The binder, an antibody Fv, covers a patch of Crl, the sigma factor-binding protein from Plesiomonas shigelloides, made up mainly of two helical segments and the loop that follows the first.

Target: MLVLGQPRSKLIRKLTALGPYLRESQCLEQQFFFDCLAVCANPRLPTEKREFWGWWLELQADADRQALTYQYRFGFYDKNGDWLEKPLPDKTIADEVHNTLRVFYPRLRQLLHSLEIELQPAPGVCGIDLNTAA

Starting Fv: VH: QVQLKESGPGLVAPSQSLSITCTVSGFSLTEYNVNWIRQPPGKGLEWLGMILPSGSTEYNSALKSRLSITKDNSKSQVFLKMNSLQTDDTARYYCARQGDFFKLLFNFDYWGQGTLVTVSA VL: DIQMTQTTSSLSASLGDRVTISCRASHDINNFLNWYQQKPDGTLKLLIYYTSKLQSGVPSRFSGSGSGTDYSLTISNLEQEDVATYFCQQSLNVLTTFGGGTKLEIK

Folding the sequences together gives this model.
């Protein structure tokens, strides 16, 4: 099974090596899903009740462009791990959440380029400048 | 308190295999990557590979055919095996913890003291 | 692969001096640059990560700067304990690589 000329199992292993963000159970044959629980909303709560501000990012294969296209959203993960699309609540949290993605993006891009895969925004993606250092 | 310590054979003949154990304390192998780095005498540092919390491995492509990294989470031990040793594999071998996994900065924040391995006939 | 170059292999300076050690990457490494200190006994210690962030427990006389392909480590007010070899490391690529090292000695 190939994804843009790479064995899917090899690509999964390489993506896993970037860090703890890949959610393999949420990946499809041609689609890869990441999430980041970037900022704990209330760290004084017991671990099992903690909620997080963060993001998800999805890669979709586009064979015509020899690329993975990315889409992402910022929001909130509740105590059950469920996603809620909510505005980031203040500048301090927003800066911290944005910076986790700014750290992740260059490493993802470098990995994909080493496999001769381009990384491009999905149509209509609108967000932060991912080329700004964190 | 985070600690890592390498234990290896010291002297090994050419063509034989190297086995080194890294024993860790103060952190869980289910939460942090552990990396292997070597330094030939008078030379720089060379990354060999790593083992992830999941047990997945990544290797330096130049050495991949000769390397195996495994671990035992319950014993807090990581193992390096290298086959077909040559004299230019003489080096100090280090294990190191990869820093805060969730920040993705991939620095090596704690190192073992290193163990010298000499490959000599 | 990303090559890291430290063109100065050895450096001699006096106590109290300000010393700058340079490191150059073959590709833009987007500030994924760390600095390590290796003492003469071989022990290694992280000093600076992500170009300019000071590791906990490291004296503030150590600082890092740079961007793109060009990075540097600065030691202000050099002390005897700073006798060591200093290595840079890029961590942008999973295949992480180190510079050749700069040995610092005190006159």
């Amino acid at each position: 099974m190939l994804v843009l000329g790479q064995p899917r199992s090899k690509l999964i292993r390489k993506l896993t090596a970037l860090g703890p963000y890949l959610r393999e159970s949420q990946c499809l044959e041609q689609q890869f899903f990441f999430d980041c629980l970037a900022v704990c909303a209330n760290p004084r709560l017991p671990t099992e009740k903690r909620e997080f501000w963060g993001w998800w990012l999805e890669l979709q294969a586009d064979a015509d462009r020899q690329a993975l296209t990315y889409q992402y959203r910022f929001g909130f993960y509740d105590k059950n791990g469920d996603w809620l699309e909510k505005p980031l609540p203040d500048k301090t949290i927003a800066d911290e959440v944005h910076n986790t993605l700014r750290v992740f993006y260059p490493r993802l891009r470098q990995l994909l380029h080493s496999l001769e895969i381009e990384l491009q925004p999905a149509p209509g993606v609108c967000g932060i400048d991912l080329n700004t250092a964190a | 308190q985070v600690q890592l310590k390498e234990s290896g054979p010291g002297l090994v003949a050419p063509s034989q295999s190297l086995s080194i154990t890294c024993t860790v304390s103060g952190f869980s192998l289910t939460e942090y990557n552990v990396n292997w780095i070597r330094q030939p005498p008078g030379k720089g540092l060379e990354w060999l590979g790593m083992i992830l919390p999941s047990g997945s491995t990544e290797y330096n492509s130049a050495l991949k055919s000769r390397l195996s990294i495994t671990k035992d989470n319950s014993k807090s031990q990581v193992f390096l095996k290298m086959n077909s040793l040559q004299t230019d594999d003489t080096a100090r071998y280090y294990c190191a913890r990869q820093g805060d996994f969730f920040k993705l900065l991939f620095n090596f924040d704690y190192w073992g003291q290193g163990t010298l391995v000499t490959v000599s006939a | 692969d990303i090559q890291m170059t430290q063109t100065t292999s050895s450096l001699s300076a006096s106590l109290g001096d300000r010393v700058t050690i340079s490191c150059r990457a073959s590709h833009d490494i987007n500030n994924f640059l760390n600095w390590y200190q290796q003492k003469p006994d071989g022990t290694l210690k992280l000093l600076i990560y992500y170009t300019s962030k000071l590791q906990s427990g490291v004296p503030s006389r150590f600082s890092g700067s740079g961007s793109g392909t060009d990075y540097s480590l600065t030691i202000s007010n050099l002390e005897q304990e700073d006798v060591a070899t200093y290595f840079c490391q890029q961590s942008l690529n999973v295949l992480t690589t180190f510079g050749g090292g700069t040995k610092l000695e005190i006159k």

Numbering is sequential along each chain. All structures here are computed, and the binding changes reflect a model's assessment of each interface, with nothing measured.

The first segment offers Arg13, Lys14, Thr16, Ala17 and Leu18, leading into Gly19, Pro20 and Tyr21. The second offers Val103, Pro106, Arg107 and Gln110. The starting Fv is the first parent, and any design that beats the parent replaces it.

## Design 1: both CDR3 loops

Mutating heavy Leu104 to Phe, heavy Leu105 to Ile and light Leu92 to Ile decreases predicted affinity. The new ring keeps the target's Tyr21 and Phe104 and adds Trp55, Thr100 and Val103. However, heavy Ile105 only grazes Val103, light Ile92 loses Pro106, and light Asn93 leaves Gln110. These losses may outweigh the added packing.

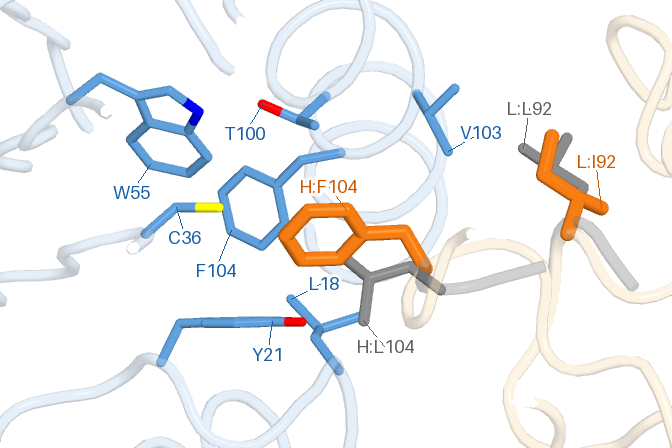
Heavy Leu104 to Phe and light Leu92 to Ile, with old side chains gray, new ones orange, and target residues including Tyr21, Trp55 and Val103 blue. In every panel, a dashed line is a polar contact in that particular model; a bond that most other predictions lack is treated as absent in the text.

## Design 2: two tryptophans and a valine

With heavy Phe102 to Trp, heavy Leu104 to Val and light Ser91 to Trp, the design scores level with the parent, which stays. Light Trp91 adds packing on the target's Val103 and Arg107, and heavy Val104 also reaches Val103. Contacts with Pro20 and Gln110, among others, are lost, so gains and losses plausibly cancel.

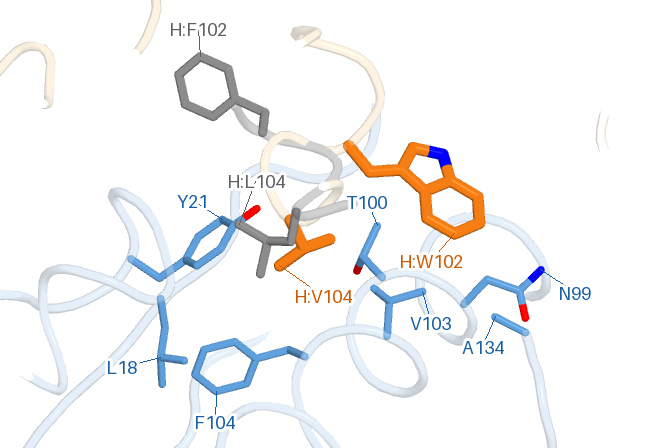
Heavy Leu104 to Val and Phe102 to Trp near target Tyr21, Val103 and Phe104.

## Design 3: smaller side chains

Heavy Phe102 to Leu, heavy Phe108 to Leu and light Asn93 to Ala together score above the parent and are carried forward. Heavy Leu102 preserves the packing on the target's Pro20 and the backbone hydrogen bond to Tyr21, so a ring seems unnecessary. Heavy 108 has no steady contact either way, and light Ala93 loosens from Gln110. The contacts don't explain the gain.

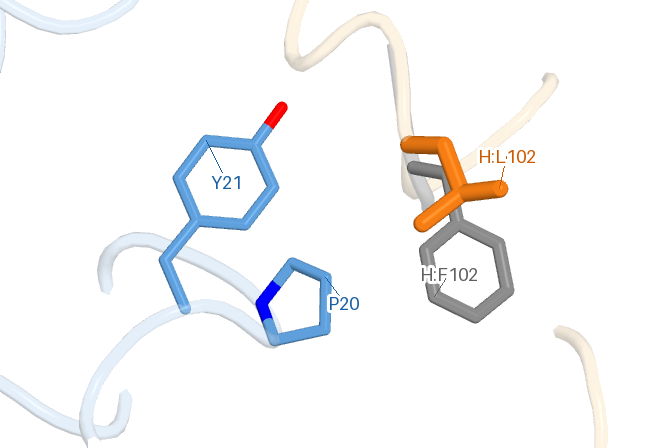
Heavy Phe102 to Leu beside target Pro20 and Tyr21.

## Design 4: heavy CDR2

Predicted affinity decreases with heavy Ser56 to Leu and heavy Glu58 to Phe. Glu58 forms salt bridges with the target's Arg13 and Lys14, whereas Phe can only pack, here on Arg13 and Ala17. Heavy Leu56 reaches Thr16, but heavy Leu52 loses it. Giving up the charge pairing is the likeliest cost.

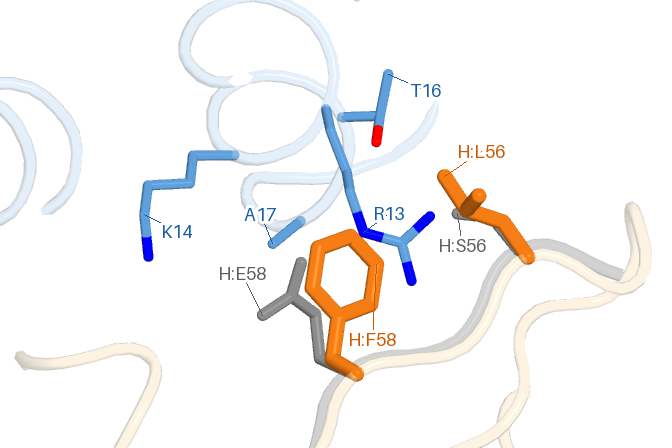
Heavy Glu58 to Phe and Ser56 to Leu against target Arg13, Lys14, Thr16 and Ala17.

## Design 5: heavy 105 and light 94

Changing heavy Leu105 to Asn and light Val94 to Ile increases predicted affinity, and both join the parent. Valine only brushes the target, while isoleucine, one carbon larger, packs on Ala17, Leu18 and Leu111. Filling this hydrophobic spot probably more than offsets heavy Asn105's looser contact with the target's Val103.

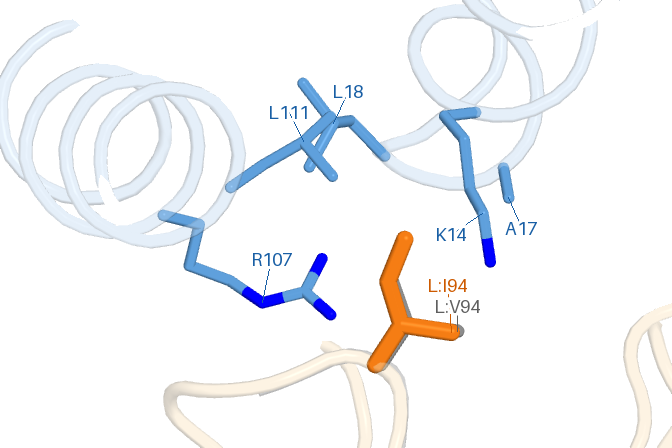
Light Val94 to Ile among target Ala17, Leu18 and Leu111.

## Design 6: heavy 106 and light 50

The pairing of heavy Phe106 to Asp with light Tyr50 to Phe scores far below the parent. The pose shifts: heavy 106 leaves the target's Leu18 and Arg107 and barely reaches Pro43 and Arg44. Light 50, now lacking the hydroxyl, loses its hydrogen bond to the Ala134 backbone and packs on Thr92. Either mutation could be responsible.

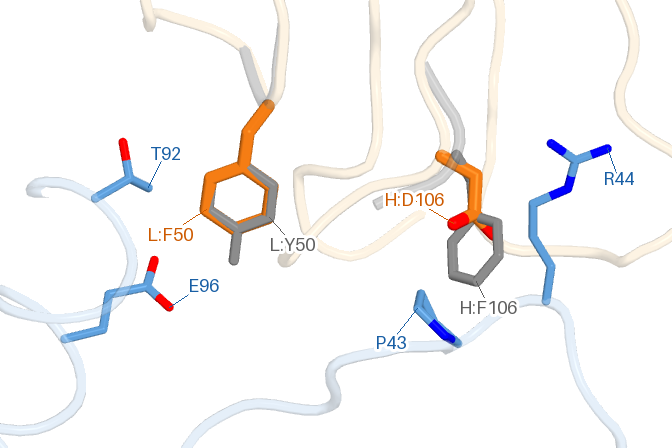
Heavy Phe106 to Asp and light Tyr50 to Phe near target Pro43, Arg44 and Thr92, with the old binder laid onto the new pose.

## Design 7: two glycines

Light Phe32 to Gly and light Ser91 to Gly sharply decrease predicted affinity, leaving no reliable pose. In the parent, Phe32 lies across the target's Val103, Pro106 and Arg107, and Ser91 makes a backbone hydrogen bond to Arg107. Glycines remove that broad nonpolar face and may loosen both loops.

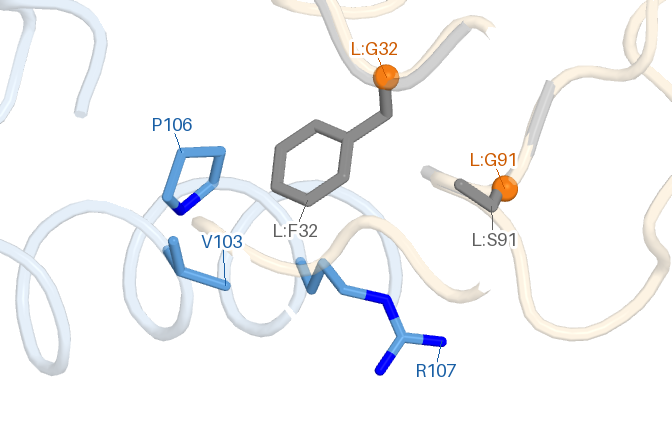
Light Phe32 to Gly and Ser91 to Gly, laid onto the parent's pose by target Val103, Pro106 and Arg107.

## Design 8: heavy 106 and light 94

Combining heavy Phe106 to Leu with light Ile94 to Thr gives a score below the parent's. Heavy Leu106 keeps the target's Arg107 but loses Leu18, and the smaller, more polar light Thr94 holds no steady contact. Both mutations uncover Leu18, which may be the cost, although light Leu92 also loses its hydrogen bond to Arg107.

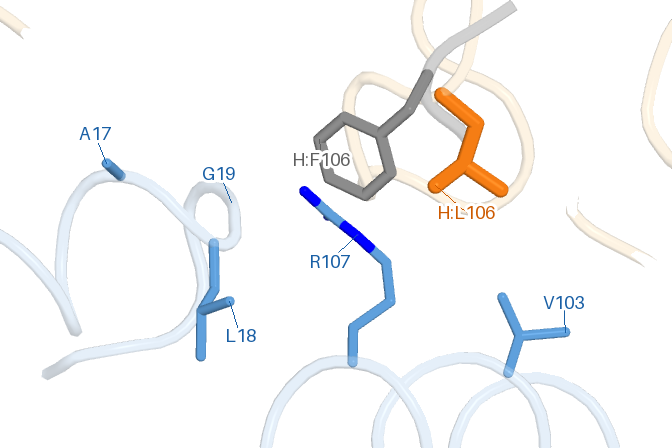
Heavy Phe106 to Leu near target Leu18 and Arg107.

## Design 9: heavy 103 and light 94

Heavy Lys103 to Arg plus light Ile94 to Asn decreases predicted affinity. Heavy 103 has little contact in either form. Light Asn94 trades packing on the target's Ala17, Leu18 and Leu111 for a hydrogen bond to Arg107, apparently a poor exchange at a nonpolar site.

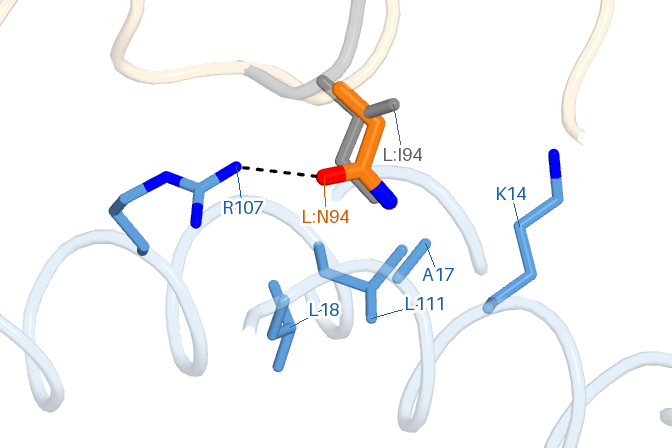
Light Ile94 to Asn near target Ala17, Leu18, Arg107 and Leu111.

## Design 10: heavy 52 and 102

With heavy Leu52 to Phe and heavy Leu102 to Asn, the score falls far below the parent's, and the placement becomes uncertain. Leu52 rests on the target's Thr16, where a ring may not fit. Leu102 by now only skims Tyr21, Cys36, Leu37, Ala38 and Thr100, mostly nonpolar neighbours that may suit an amide poorly.

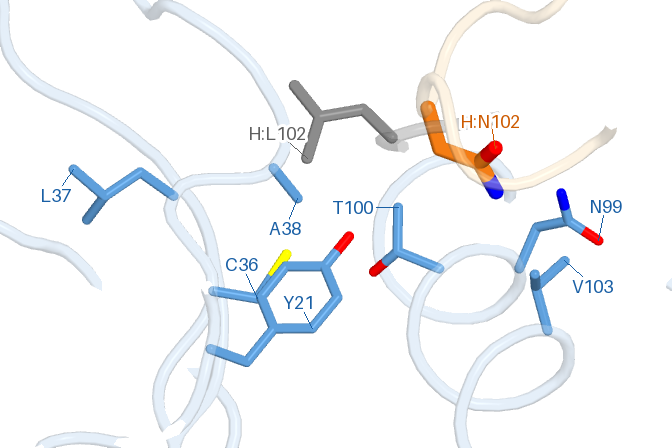
Heavy Leu102 to Asn near target Tyr21, Cys36, Leu37 and Ala38.

## Design 11: heavy 57 and light 92

Predicted affinity decreases for heavy Thr57 to Glu with light Leu92 to Ala. The new acid, like the threonine, hardly reaches the target's Arg13. Light Ala92 gives up leucine's packing on Pro106, Arg107 and Gln110, along with the backbone hydrogen bond, which probably explains the drop.

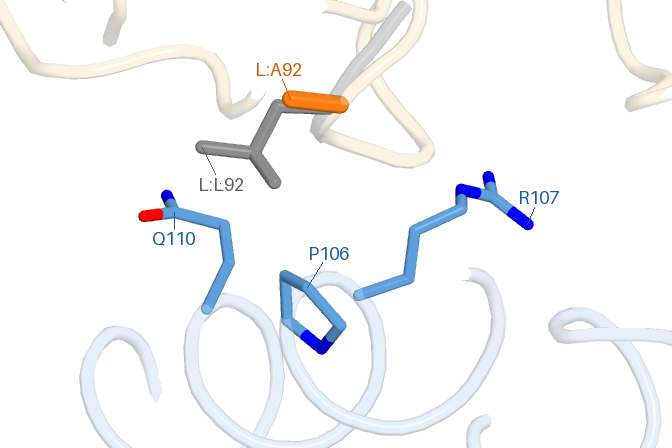
Light Leu92 to Ala facing target Pro106, Arg107 and Gln110.

## Design 12: heavy 102 and light 30

Heavy Leu102 to Glu and light Asn30 to Asp score far below the parent, and the model settles on no pose. Heavy 102 borders largely nonpolar surface, and light Asn30 packs on the target's Pro106. Neither spot offers an obvious partner to repay a carboxylate for shedding water.

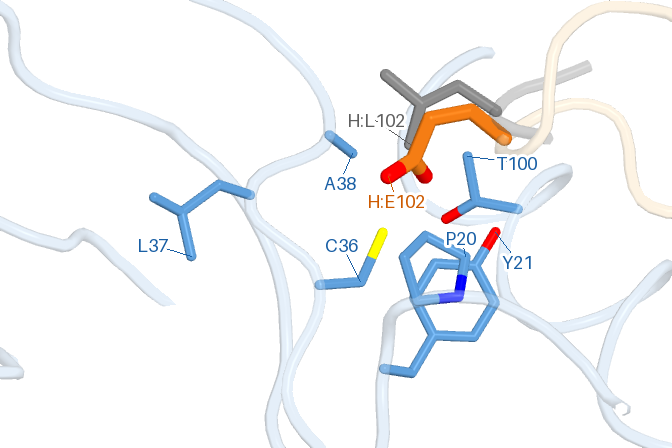
Heavy Leu102 to Glu, laid onto the parent's pose near target Pro20, Tyr21 and Leu37.

## Design 13: heavy CDR3

Mutating heavy Leu104 to Ile and heavy Asn107 to Ser increases predicted affinity, making this the parent. Ile104 keeps the target's Val103 and adds Asn99, while heavy 107 still makes no steady contact. Heavy Leu52, Glu58 and Phe101 gain packing on Ala17, Lys14 and Leu18 respectively. That suggests a snugger overall fit, despite light Leu92 losing its hydrogen bond.

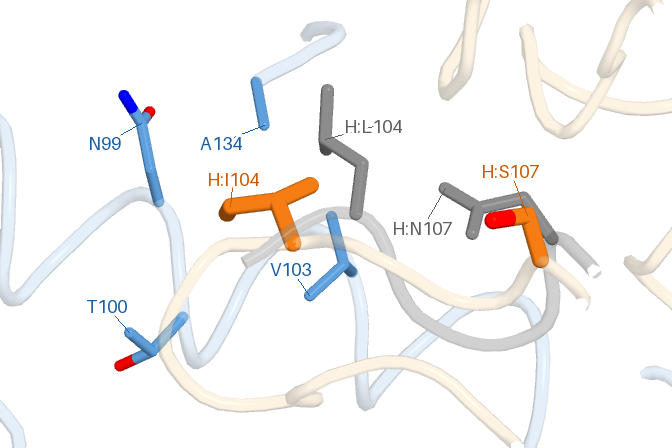
Heavy Leu104 to Ile and Asn107 to Ser near target Asn99 and Val103.

## Design 14: heavy 56 and light 93

The design with heavy Ser56 to Asn and light Ala93 to Val scores below the parent. Heavy 56 loses a faint contact with the target's Arg13, and light 93 still just brushes Gln110. Neighbouring light Ile94 slips off Leu111, so the effect may be indirect.

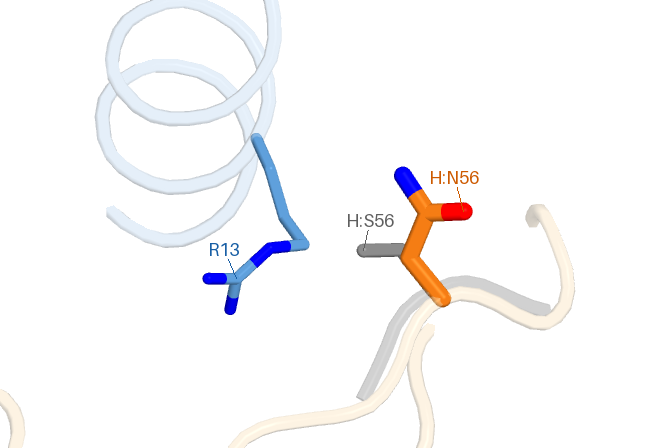
Heavy Ser56 to Asn near target Arg13.

## Design 15: light 50 and 92

Light Tyr50 to Asp and light Leu92 to Tyr bring a large decrease in predicted affinity, with no dependable pose. Aspartate is probably too short to replace tyrosine's packing on the target's Val103 and Ala134 or its hydrogen bond. Tyr92 may also crowd Pro106, Arg107 and Gln110, where leucine fits.

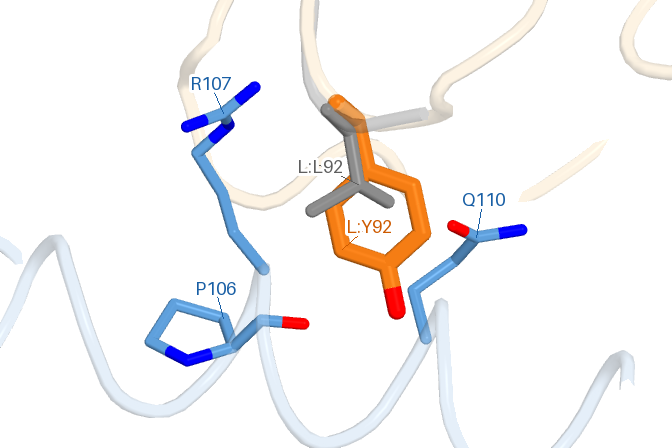
Light Leu92 to Tyr, laid onto the parent's pose against target Pro106, Arg107 and Gln110.

## Design 16: heavy 101 and light 30

Heavy Phe101 to Glu with light Asn30 to Asp scores far below the parent and cannot be placed with confidence. Phe101 covers the target's Leu18, Gly19 and Pro20, an unlikely home for a charge. Asp30, at the position facing Pro106, also appears in design 12, so it could account for either drop.

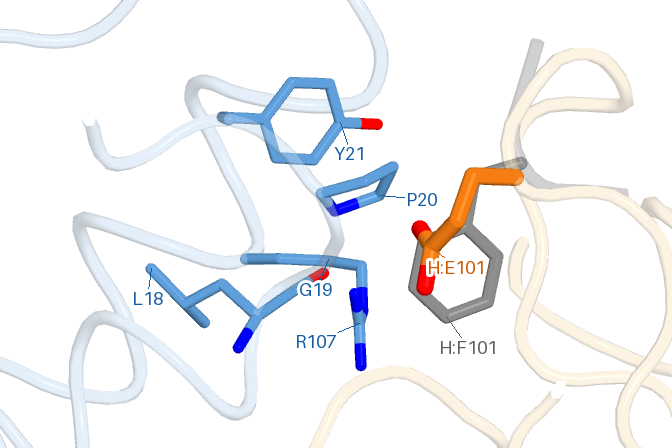
Heavy Phe101 to Glu, laid onto the parent's pose by target Leu18, Gly19 and Pro20.

## What this target wants

Design 13 is the best overall, scoring far above the start with a confidently predicted interface. It carries heavy Leu102, Ile104, Asn105, Ser107 and Leu108, plus light Ala93 and Ile94.

Final Fv: VH: QVQLKESGPGLVAPSQSLSITCTVSGFSLTEYNVNWIRQPPGKGLEWLGMILPSGSTEYNSALKSRLSITKDNSKSQVFLKMNSLQTDDTARYYCARQGDFLKINFSLDYWGQGTLVTVSA VL: DIQMTQTTSSLSASLGDRVTISCRASHDINNFLNWYQQKPDGTLKLLIYYTSKLQSGVPSRFSGSGSGTDYSLTISNLEQEDVATYFCQQSLAILTTFGGGTKLEIK

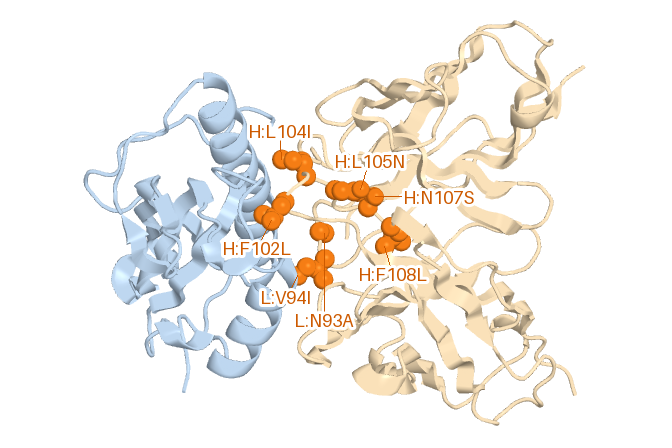
The final complex, with the target pale blue, the binder pale orange and side chains that differ from the start as orange spheres.

Every design combines mutations, so preferences at single positions are inferences. The predictions favor aromatics at heavy 101, over the target's Leu18 to Pro20, and at heavy 106 and light 32, over Val103 and Arg107. They also favor tyrosine at light 50, reaching the Ala134 backbone.

Aliphatic side chains complete the fit: light Ile94 on Ala17, Leu18 and Leu111, light Leu92 on Pro106, Arg107 and Gln110, heavy Ile104 on Asn99 and Val103, and leucines at heavy 52 and 102. The clear place for an acid is heavy 58, facing Arg13 and Lys14.

The predictions disfavor trimming these packing residues, making light 94 or heavy 102 polar, and placing acids against the nonpolar surface. Despite its basic residues, this patch appears to want mostly close hydrophobic packing.